Side-chain edits in a minibinder modelled against methionine sulfoxide reductase MsrA

The binder covers a surface of peptide methionine sulfoxide reductase MsrA formed by two helical stretches and neighbouring loops, where aromatic, charged and small residues lie side by side. All structures and changes in binding described here are computational predictions, and none has been measured.

Target sequence: MENLSPQSEATIEKATFAGGCFWCMVKPFHKYEGVLEVVSGYTGGHVPNPTYEQVCSETTGHYEAVQVTFDSAIISYPEILDIFWQSVDPTDAGGQFGDRGSSYKTAIFYHSEKQKEQAQQSKEKTQNSGPFQLPIVTPILPAQEFYPAEDYHQDYYKKNPSHYGRYFVGSGRAGFLERHWKKEAE

Starting 64-residue binder: QFSPGETEEERNFRIRMLRLMFFQILGELYEIIEKGNFSPQQKKELKEALEDFRREFLEFLASQ

The two are predicted to dock like this:
């Protein structure tokens, strides 16, 4: 009889990113085969079990973030990183687009030494071959406890598509991404 | 000064909510411009004006 070991999940990994408003950071990942789950939440700070209101106060040290669960046999971590770079302004040290403050800054949170190395290589590649003319300031940090956000915030783009779409445009994210990546607005 | 009894945390949350509402209004204006019967040059100028307005509004909020 075969052992029901956790090894049956050997290709399942997590990737954690801060890219500003976490409503906007879910859809880019969800559409790819091999992405199993994307959760909006808080990480990188010092306050356990924070609320959205507490994080909004900029006193918890937390980023708004997403945690992606993916099957590395189907989609690689470098491919996940490419999605991240195409979703943010990684040269913005003070937030993302119209969203200002430490909770809206970009970051990559690695879950292994291999992920750290791959993130460093991806950052260098994006700096050299990507569309950004300013230095990429996104830090590469060790993963910390990830606190899922309140249910209202989960899958916001599906639950409130008009509200999401207006925010995506009105914050300046849509225009920035279009100018830098020359793709259809989304 | 600002409201008596309001904490910095309460002020920060209120300012964030105002910013979110402002972005909703801008998004709606962008939709009206895009769907409107404007020339390409008119659309470009209107969008640039909205980008300027966003920048000025955010600068004002940051000074508060």
């Amino acid at each position: 009889m075969e052992n029901l070991s956790p090894q049956s999940e050997a290709t399942i990994e997590k990737a954690t990113f801060a890219g500003g408003c976490f409503w906007c950071m879910v859809k880019p990942f969800h559409k790819y085969e091999g992405v199993l789950e994307v959760v909006s939440g808080y990480t990188g700070g010092h306050v356990p079990n924070p609320t959205y209101e507490q994080v909004c106060s900029e006193t918890t040290g937390h980023y708004e973030a997403v945690q992606v669960t993916f099957d590395s046999a189907i989609i690689s971590y470098p491919e996940i990183l490419d999605i991240f770079w195409q979703s943010v302004d990684p040269t913005d040290a003070g937030g993302q687009f119209g969203d200002r403050g430490s909770s809206y800054k970009t970051a990559i949170f690695y879950h292994s030494e291999k992920q750290k190395e791959q993130a460093q290589q991806s950052k260098e590649k994006t700096q050299n071959s990507g569309p950004f003319q300013l230095p990429i300031v996104t830090p590469i940090l060790p993963a910390q406890e990830f606190y899922p956000a309140e249910d209202y915030h989960q899958d916001y783009y599906k639950k409130n598509p008009s509200h999401y779409g207006r925010y995506f445009v009105g914050s300046g994210r849509a225009g920035f991404l279009e100018r830098h990546w020359k793709k259809e607005a989304e | 000064q600002f409201s008596p009894g309001e904490t910095e945390e309460e002020r920060n949350f209120r300012i964030r909510m105002l910013r979110l509402m402002f972005f909703q209004i801008l998004g709606e204006l962008y939709e009206i411009i895009e769907k409107g019967n404007f020339s390409p040059q008119q659309k470009k100028e209107l969008k640039e004006a909205l980008e300027d307005f966003r920048r000025e509004f955010l600068e004002f909020l940051a000074s508060q």

The binder's first helix runs across this surface. Its Glu9, Asn12, Phe13 and Arg16 face the region around target Cys56, while its residues from Leu20 to Glu31 follow the target helix spanning His163 to Ser171. The second binder helix contributes Arg54 and Leu58. Each variant is made from and compared with the baseline, the best design so far, and its edits are carried forward only if it ranks higher. Edits always refer to binder residues.

Glu9Phe/Glu28Ala/Leu58Phe lowers predicted affinity. Position 9 stays against target Ser57 but trades Thr59 for Glu53, while Ala28 and Phe58 still touch target Arg166 and Gly98, respectively. The unedited binder Arg54 loses its hydrogen bond to the target Gly170 backbone and its contact with Ser171. The nearby Phe58 ring may disturb it, although the edits cannot be separated.

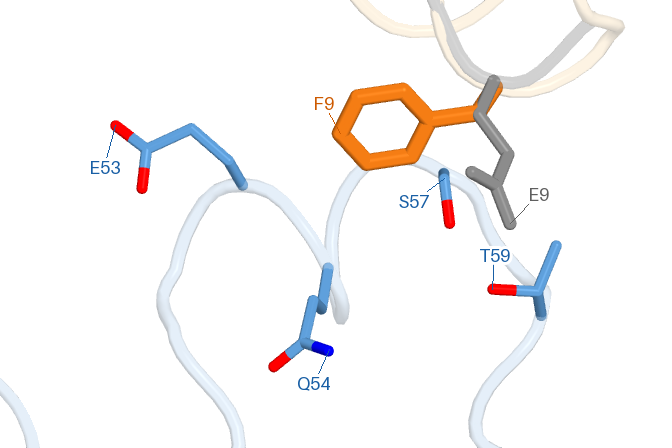
Glu9Phe near target Glu53, Ser57 and Thr59, with the old side chain in gray, the new one in orange and target residues in blue. Dashes in these pictures mark polar contacts in a single prediction; only those that persist from model to model count as bonds in the text.

Arg19Tyr/Tyr30Glu/Arg54His ranks far lower, and the binder cannot be placed reliably. In the baseline, Arg19 only grazes the target, Tyr30 rests on target Val169, and Arg54 bonds to the Gly170 backbone. Putting a carboxylate beside valine and shortening a hydrogen-bond donor are both plausible costs.

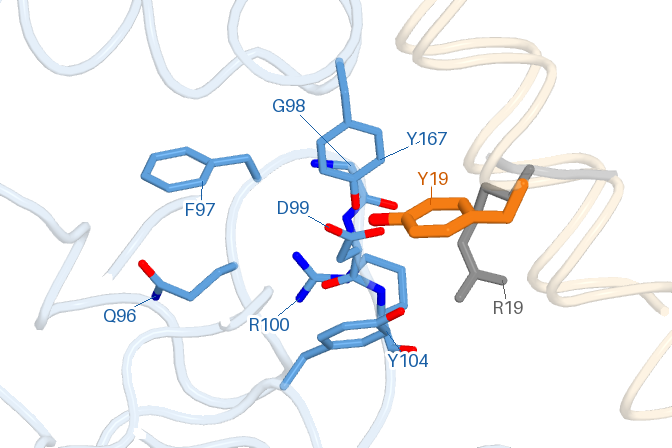
Arg19Tyr, overlaid on the baseline pose, near target Gly98, Asp99, Arg100 and Tyr104.

With Glu9Phe/Arg16Leu/Leu26Arg, the modelled interaction gets much weaker, and no dependable pose emerges. Baseline Arg16 forms salt bridges with target Glu58 and Glu64 and hydrogen bonds with Ser103 and Tyr104, none of which a leucine side chain can supply. That loss may matter, but Phe9 and Arg26, which replaces a leucine just brushing target Gly170, could also contribute.

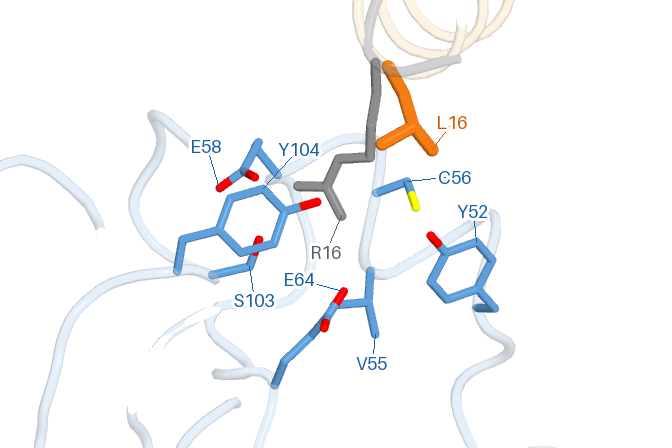
Arg16Leu, overlaid on the baseline pose, with target Glu58, Glu64, Ser103 and Tyr104.

Phe13Met/Glu31Arg is predicted to destabilize the complex. Phe13 lies against target Glu53 and Cys56, whereas methionine scarcely reaches Glu53. Reversing the charge at position 31 removes the salt bridge to target Arg166. Binder Arg16 also exchanges its salt bridges for contact with target Tyr52, and a new pairing of binder Arg19 with target Asp99 apparently fails to compensate.

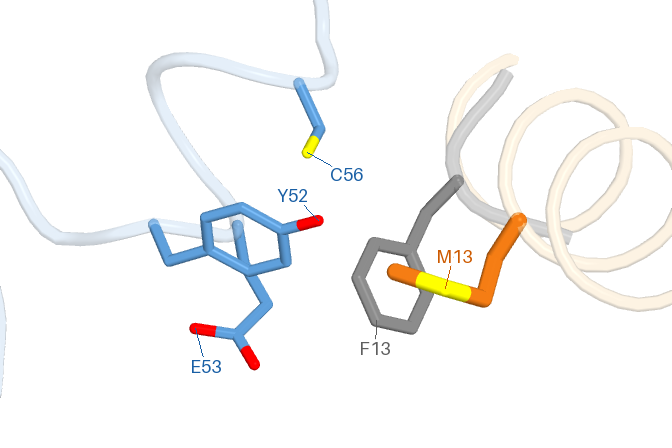
Phe13Met beside target Tyr52, Glu53 and Cys56.

Arg19Thr/Leu20Met raises predicted affinity and replaces the starting design as the baseline. Met20 keeps leucine's contact with target Tyr167 and also reaches Trp23, plausibly because a longer, flexible thioether fits well against aromatic rings. Thr19 gives up only marginal contacts. Elsewhere, binder Phe13 gains target Tyr52, while binder Arg16 loses its salt bridge to Glu64. Neither edit can be credited alone.

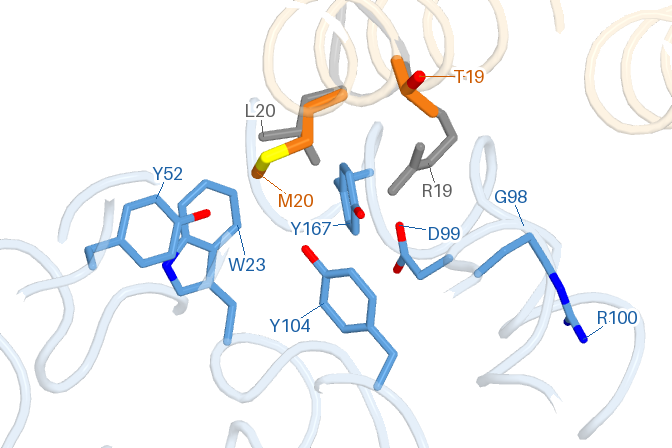
Leu20Met and Arg19Thr with target Trp23, Asp99, Tyr104 and Tyr167.

For Phe2Leu/Phe13Tyr/Phe23Asn, predicted affinity is far lower. Position 2 has no lasting target contact before or after. Asn23 hydrogen-bonds to target Asp99 and Tyr167 but loses the phenylalanine's contact with Gly98, and binder residues 13 and 17 both leave target Tyr52. The new bonds may not repay the cost of removing an amide from water, though the contacts do not single out a cause.

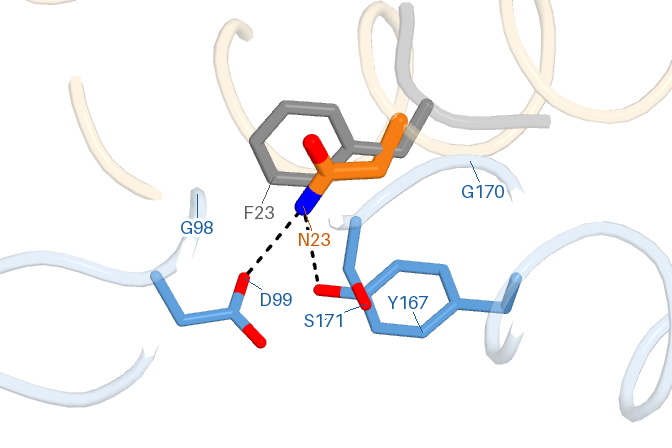
Phe23Asn among target Gly98, Asp99, Tyr167 and Ser171.

Glu9Pro/Phe13Tyr/Gln24Val strengthens the modelled interaction, and all three edits enter the baseline. Val24 gives up glutamine's hydrogen bond to the target His163 backbone but nestles against His163, Arg166 and Tyr167, suggesting that a compact nonpolar group suits this spot. Pro9 keeps target Thr59 and makes a backbone hydrogen bond to Ser57. Tyr13 again lacks the Tyr52 contact, so that loss alone is unlikely to explain the preceding result.

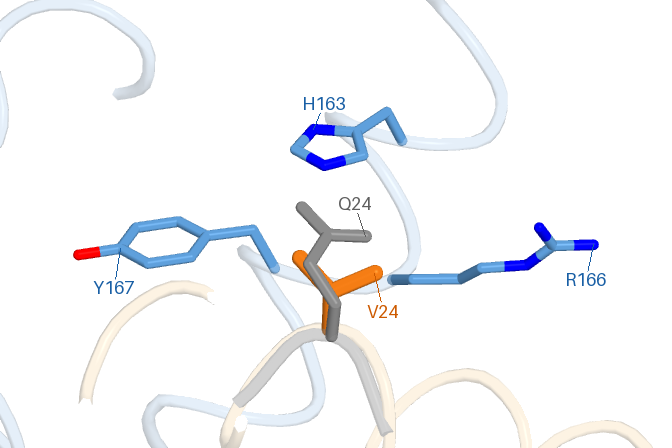
Gln24Val against target His163, Arg166 and Tyr167.

Met17Phe/Gly27Met/Glu31Asp is predicted to destabilize the complex greatly, leaving its arrangement uncertain. Baseline Gly27 just skims target Arg166 and Gly170, so there may be no room for methionine. Aspartate shortens the side chain that pairs with Arg166, and Phe17 puts a rigid ring where methionine meets target Tyr52. Any of these could be responsible.

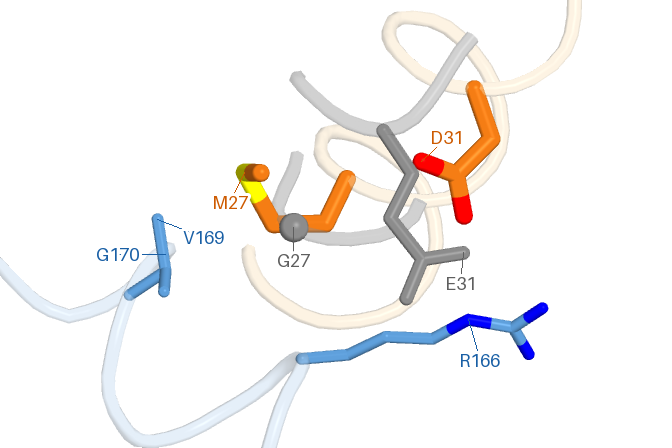
Gly27Met and Glu31Asp near target Arg166, Val169 and Gly170.

Arg16His/Arg54Ile gives much lower predicted affinity. His16 hydrogen-bonds to target Tyr52 and Tyr104 but, being shorter and mostly neutral, lacks arginine's salt bridge to Glu58 and bond to Ser103. Ile54 loses hold of target Gly170 and Ser171, and binder Met17 leaves Tyr52. Removing polar anchors from both helices at once probably accounts for the drop.

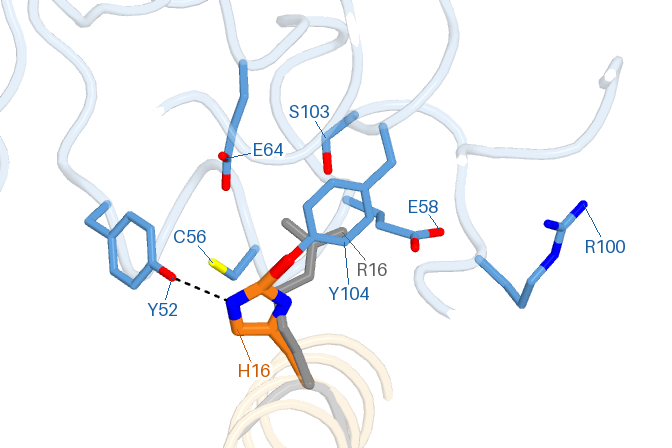
Arg16His with target Tyr52, Glu58, Ser103 and Tyr104.

Glu28Asp/Leu58Lys ranks lower than the baseline. Asp28 adds a salt bridge to target Arg166, but position 58 shifts from target Gly98 to Arg100, bringing positive charges together. Their repulsion may outweigh the new ion pair and an added contact between binder Arg54 and target Gly172.

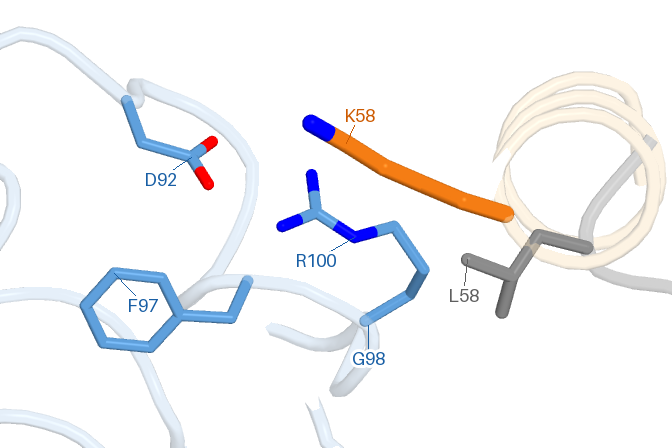
Leu58Lys near target Gly98 and Arg100.

Arg16Met/Glu28Gln/Leu58Lys makes the modelled interaction much weaker, and the binder docks differently. Met16 now lies by target Tyr52, Glu150, Tyr152 and His153, Gln28 moves from target Arg166 to Tyr167 and Gly170, and binder Lys58 takes over the salt bridge to target Glu58. These contacts reflect wholesale displacement, perhaps because the charge at position 16 helps set the original orientation.

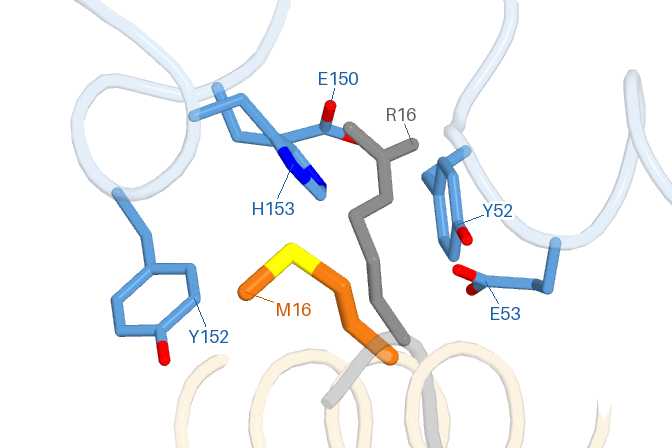
Arg16Met, with the baseline binder overlaid on the new pose, near target Tyr52, Glu150, Tyr152 and His153.

Asn12Tyr/Arg16Met/Val24Tyr ranks far lower. Tyr12 touches target Ser57 and Glu58 but loses asparagine's bond to the Ser57 backbone. Met16 retains only target Tyr104, and Tyr24 only His163, as though the ring were too large for valine's niche. Binder Met17 also leaves target Tyr52. Gains elsewhere, including a salt bridge from binder Glu28 to target Arg166, seem insufficient to offset these losses.

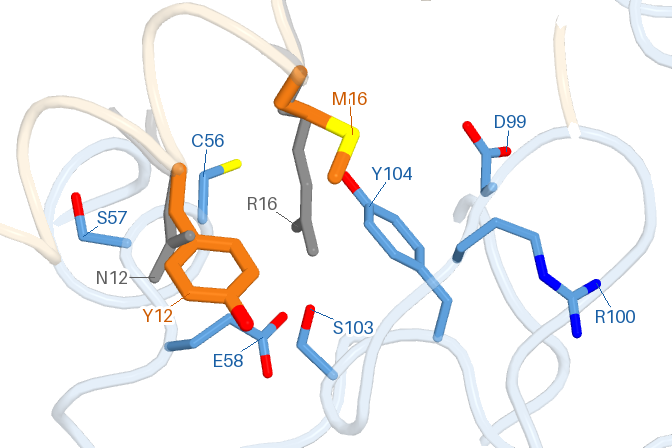
Arg16Met and Asn12Tyr with target Cys56, Ser57, Glu58 and Tyr104.

With Arg16Leu/Met17Val/Val24Glu, predicted affinity falls sharply and the binder's position is unresolved. The baseline contacts suggest several causes: target Glu58 loses its positive partner, the side chain reaching target Tyr52 is shortened, and a carboxylate enters valine's close-fitting site, where nearby target Arg166 may not make up for lost hydration.

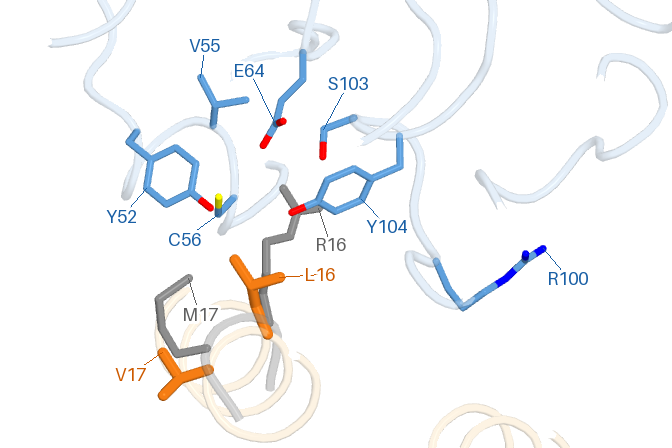
Arg16Leu and Met17Val near target Tyr52, Cys56, Ser103 and Tyr104.

Arg16Val/Met20Val/Val24Glu also ranks far lower, without a trustworthy pose. It repeats the charge changes at positions 16 and 24, and Val20 is probably too short to span target Trp23 and Tyr167 as methionine does. Valine's low helix propensity could add to the penalty, although the baseline accommodates it at position 24.

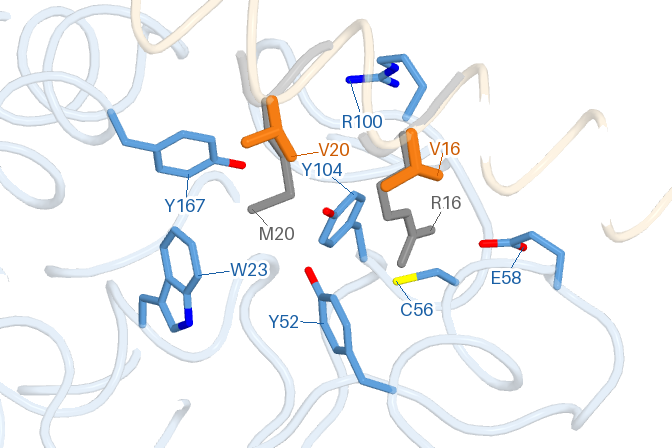
Arg16Val and Met20Val, overlaid on the baseline pose, with target Trp23, Glu58, Tyr104 and Tyr167.

Ile15Lys/Arg16Lys/Phe23Ser is predicted to stabilize the complex and becomes the baseline. Lys16 preserves the salt bridge to target Glu58 and the contacts with Cys56 and Tyr104, exchanging the Ser103 hydrogen bond for one to the Cys56 backbone. Ser23 keeps target Tyr167 and Ser171 while losing Gly98 and Gly170, so a ring appears dispensable there. Position 15 has no persistent target contact in either form, and binder Arg54 gains a bond to the target Val169 backbone. Which edit drives the gain is unresolved.

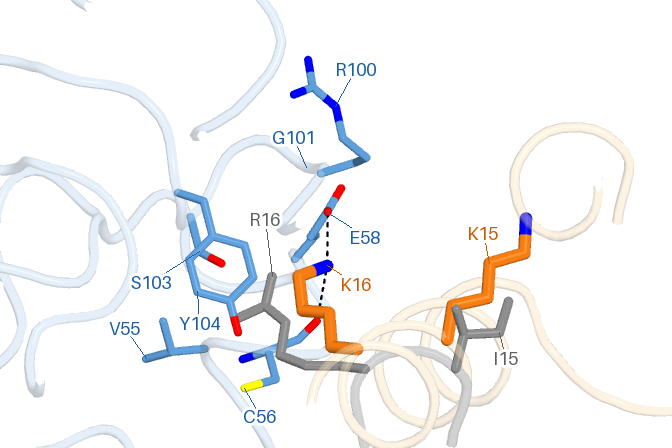
Arg16Lys and Ile15Lys with target Cys56, Glu58, Ser103 and Tyr104.

This variant is the best design overall and ranks far higher than the start. It carries Glu9Pro/Phe13Tyr/Ile15Lys/Arg16Lys/Arg19Thr/Leu20Met/Phe23Ser/Gln24Val.

Final sequence: QFSPGETEPERNYRKKMLTMMFSVILGELYEIIEKGNFSPQQKKELKEALEDFRREFLEFLASQ

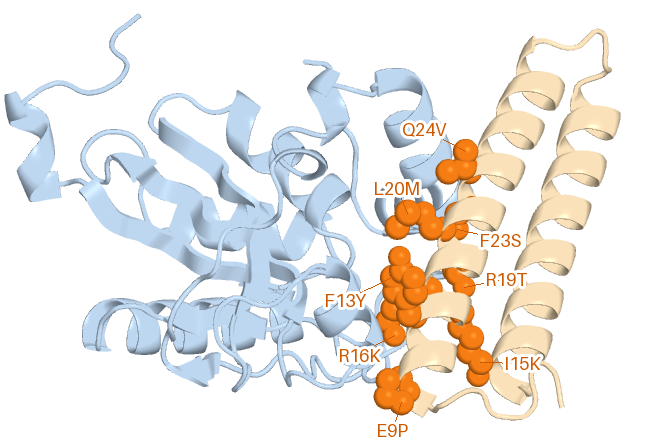
The whole final complex, with the target in pale blue, the binder in pale orange and side chains that differ from the start as orange spheres.

Because edits always come in groups, preferences at single positions remain inferences. The predictions most consistently favor a long, positively charged side chain at binder position 16, paired with target Glu58 and lying along Cys56 and Tyr104. Arginine and lysine both serve, whereas every variant with histidine, methionine, leucine or valine there ranks far lower. They also favor a flexible hydrophobic residue at 20 against target Trp23 and Tyr167, and a compact nonpolar one at 24 against His163, Arg166 and Tyr167.

Around this centre, the favored design has proline at 9 and asparagine at 12 by target Ser57, an aromatic ring at 13 over Glu53 and Cys56, methionine at 17 on Tyr52, glutamate at 31 opposite Arg166, and arginine at 54 reaching the Val169 and Gly170 backbone. Position 23 accepts phenylalanine or serine. The predictions argue against bulk at 24 or 27, negative charge at 24, and positive charge at 31 or 58 near the target's arginines. They also discourage adding hydrogen bonds or salt bridges at the expense of these central contacts.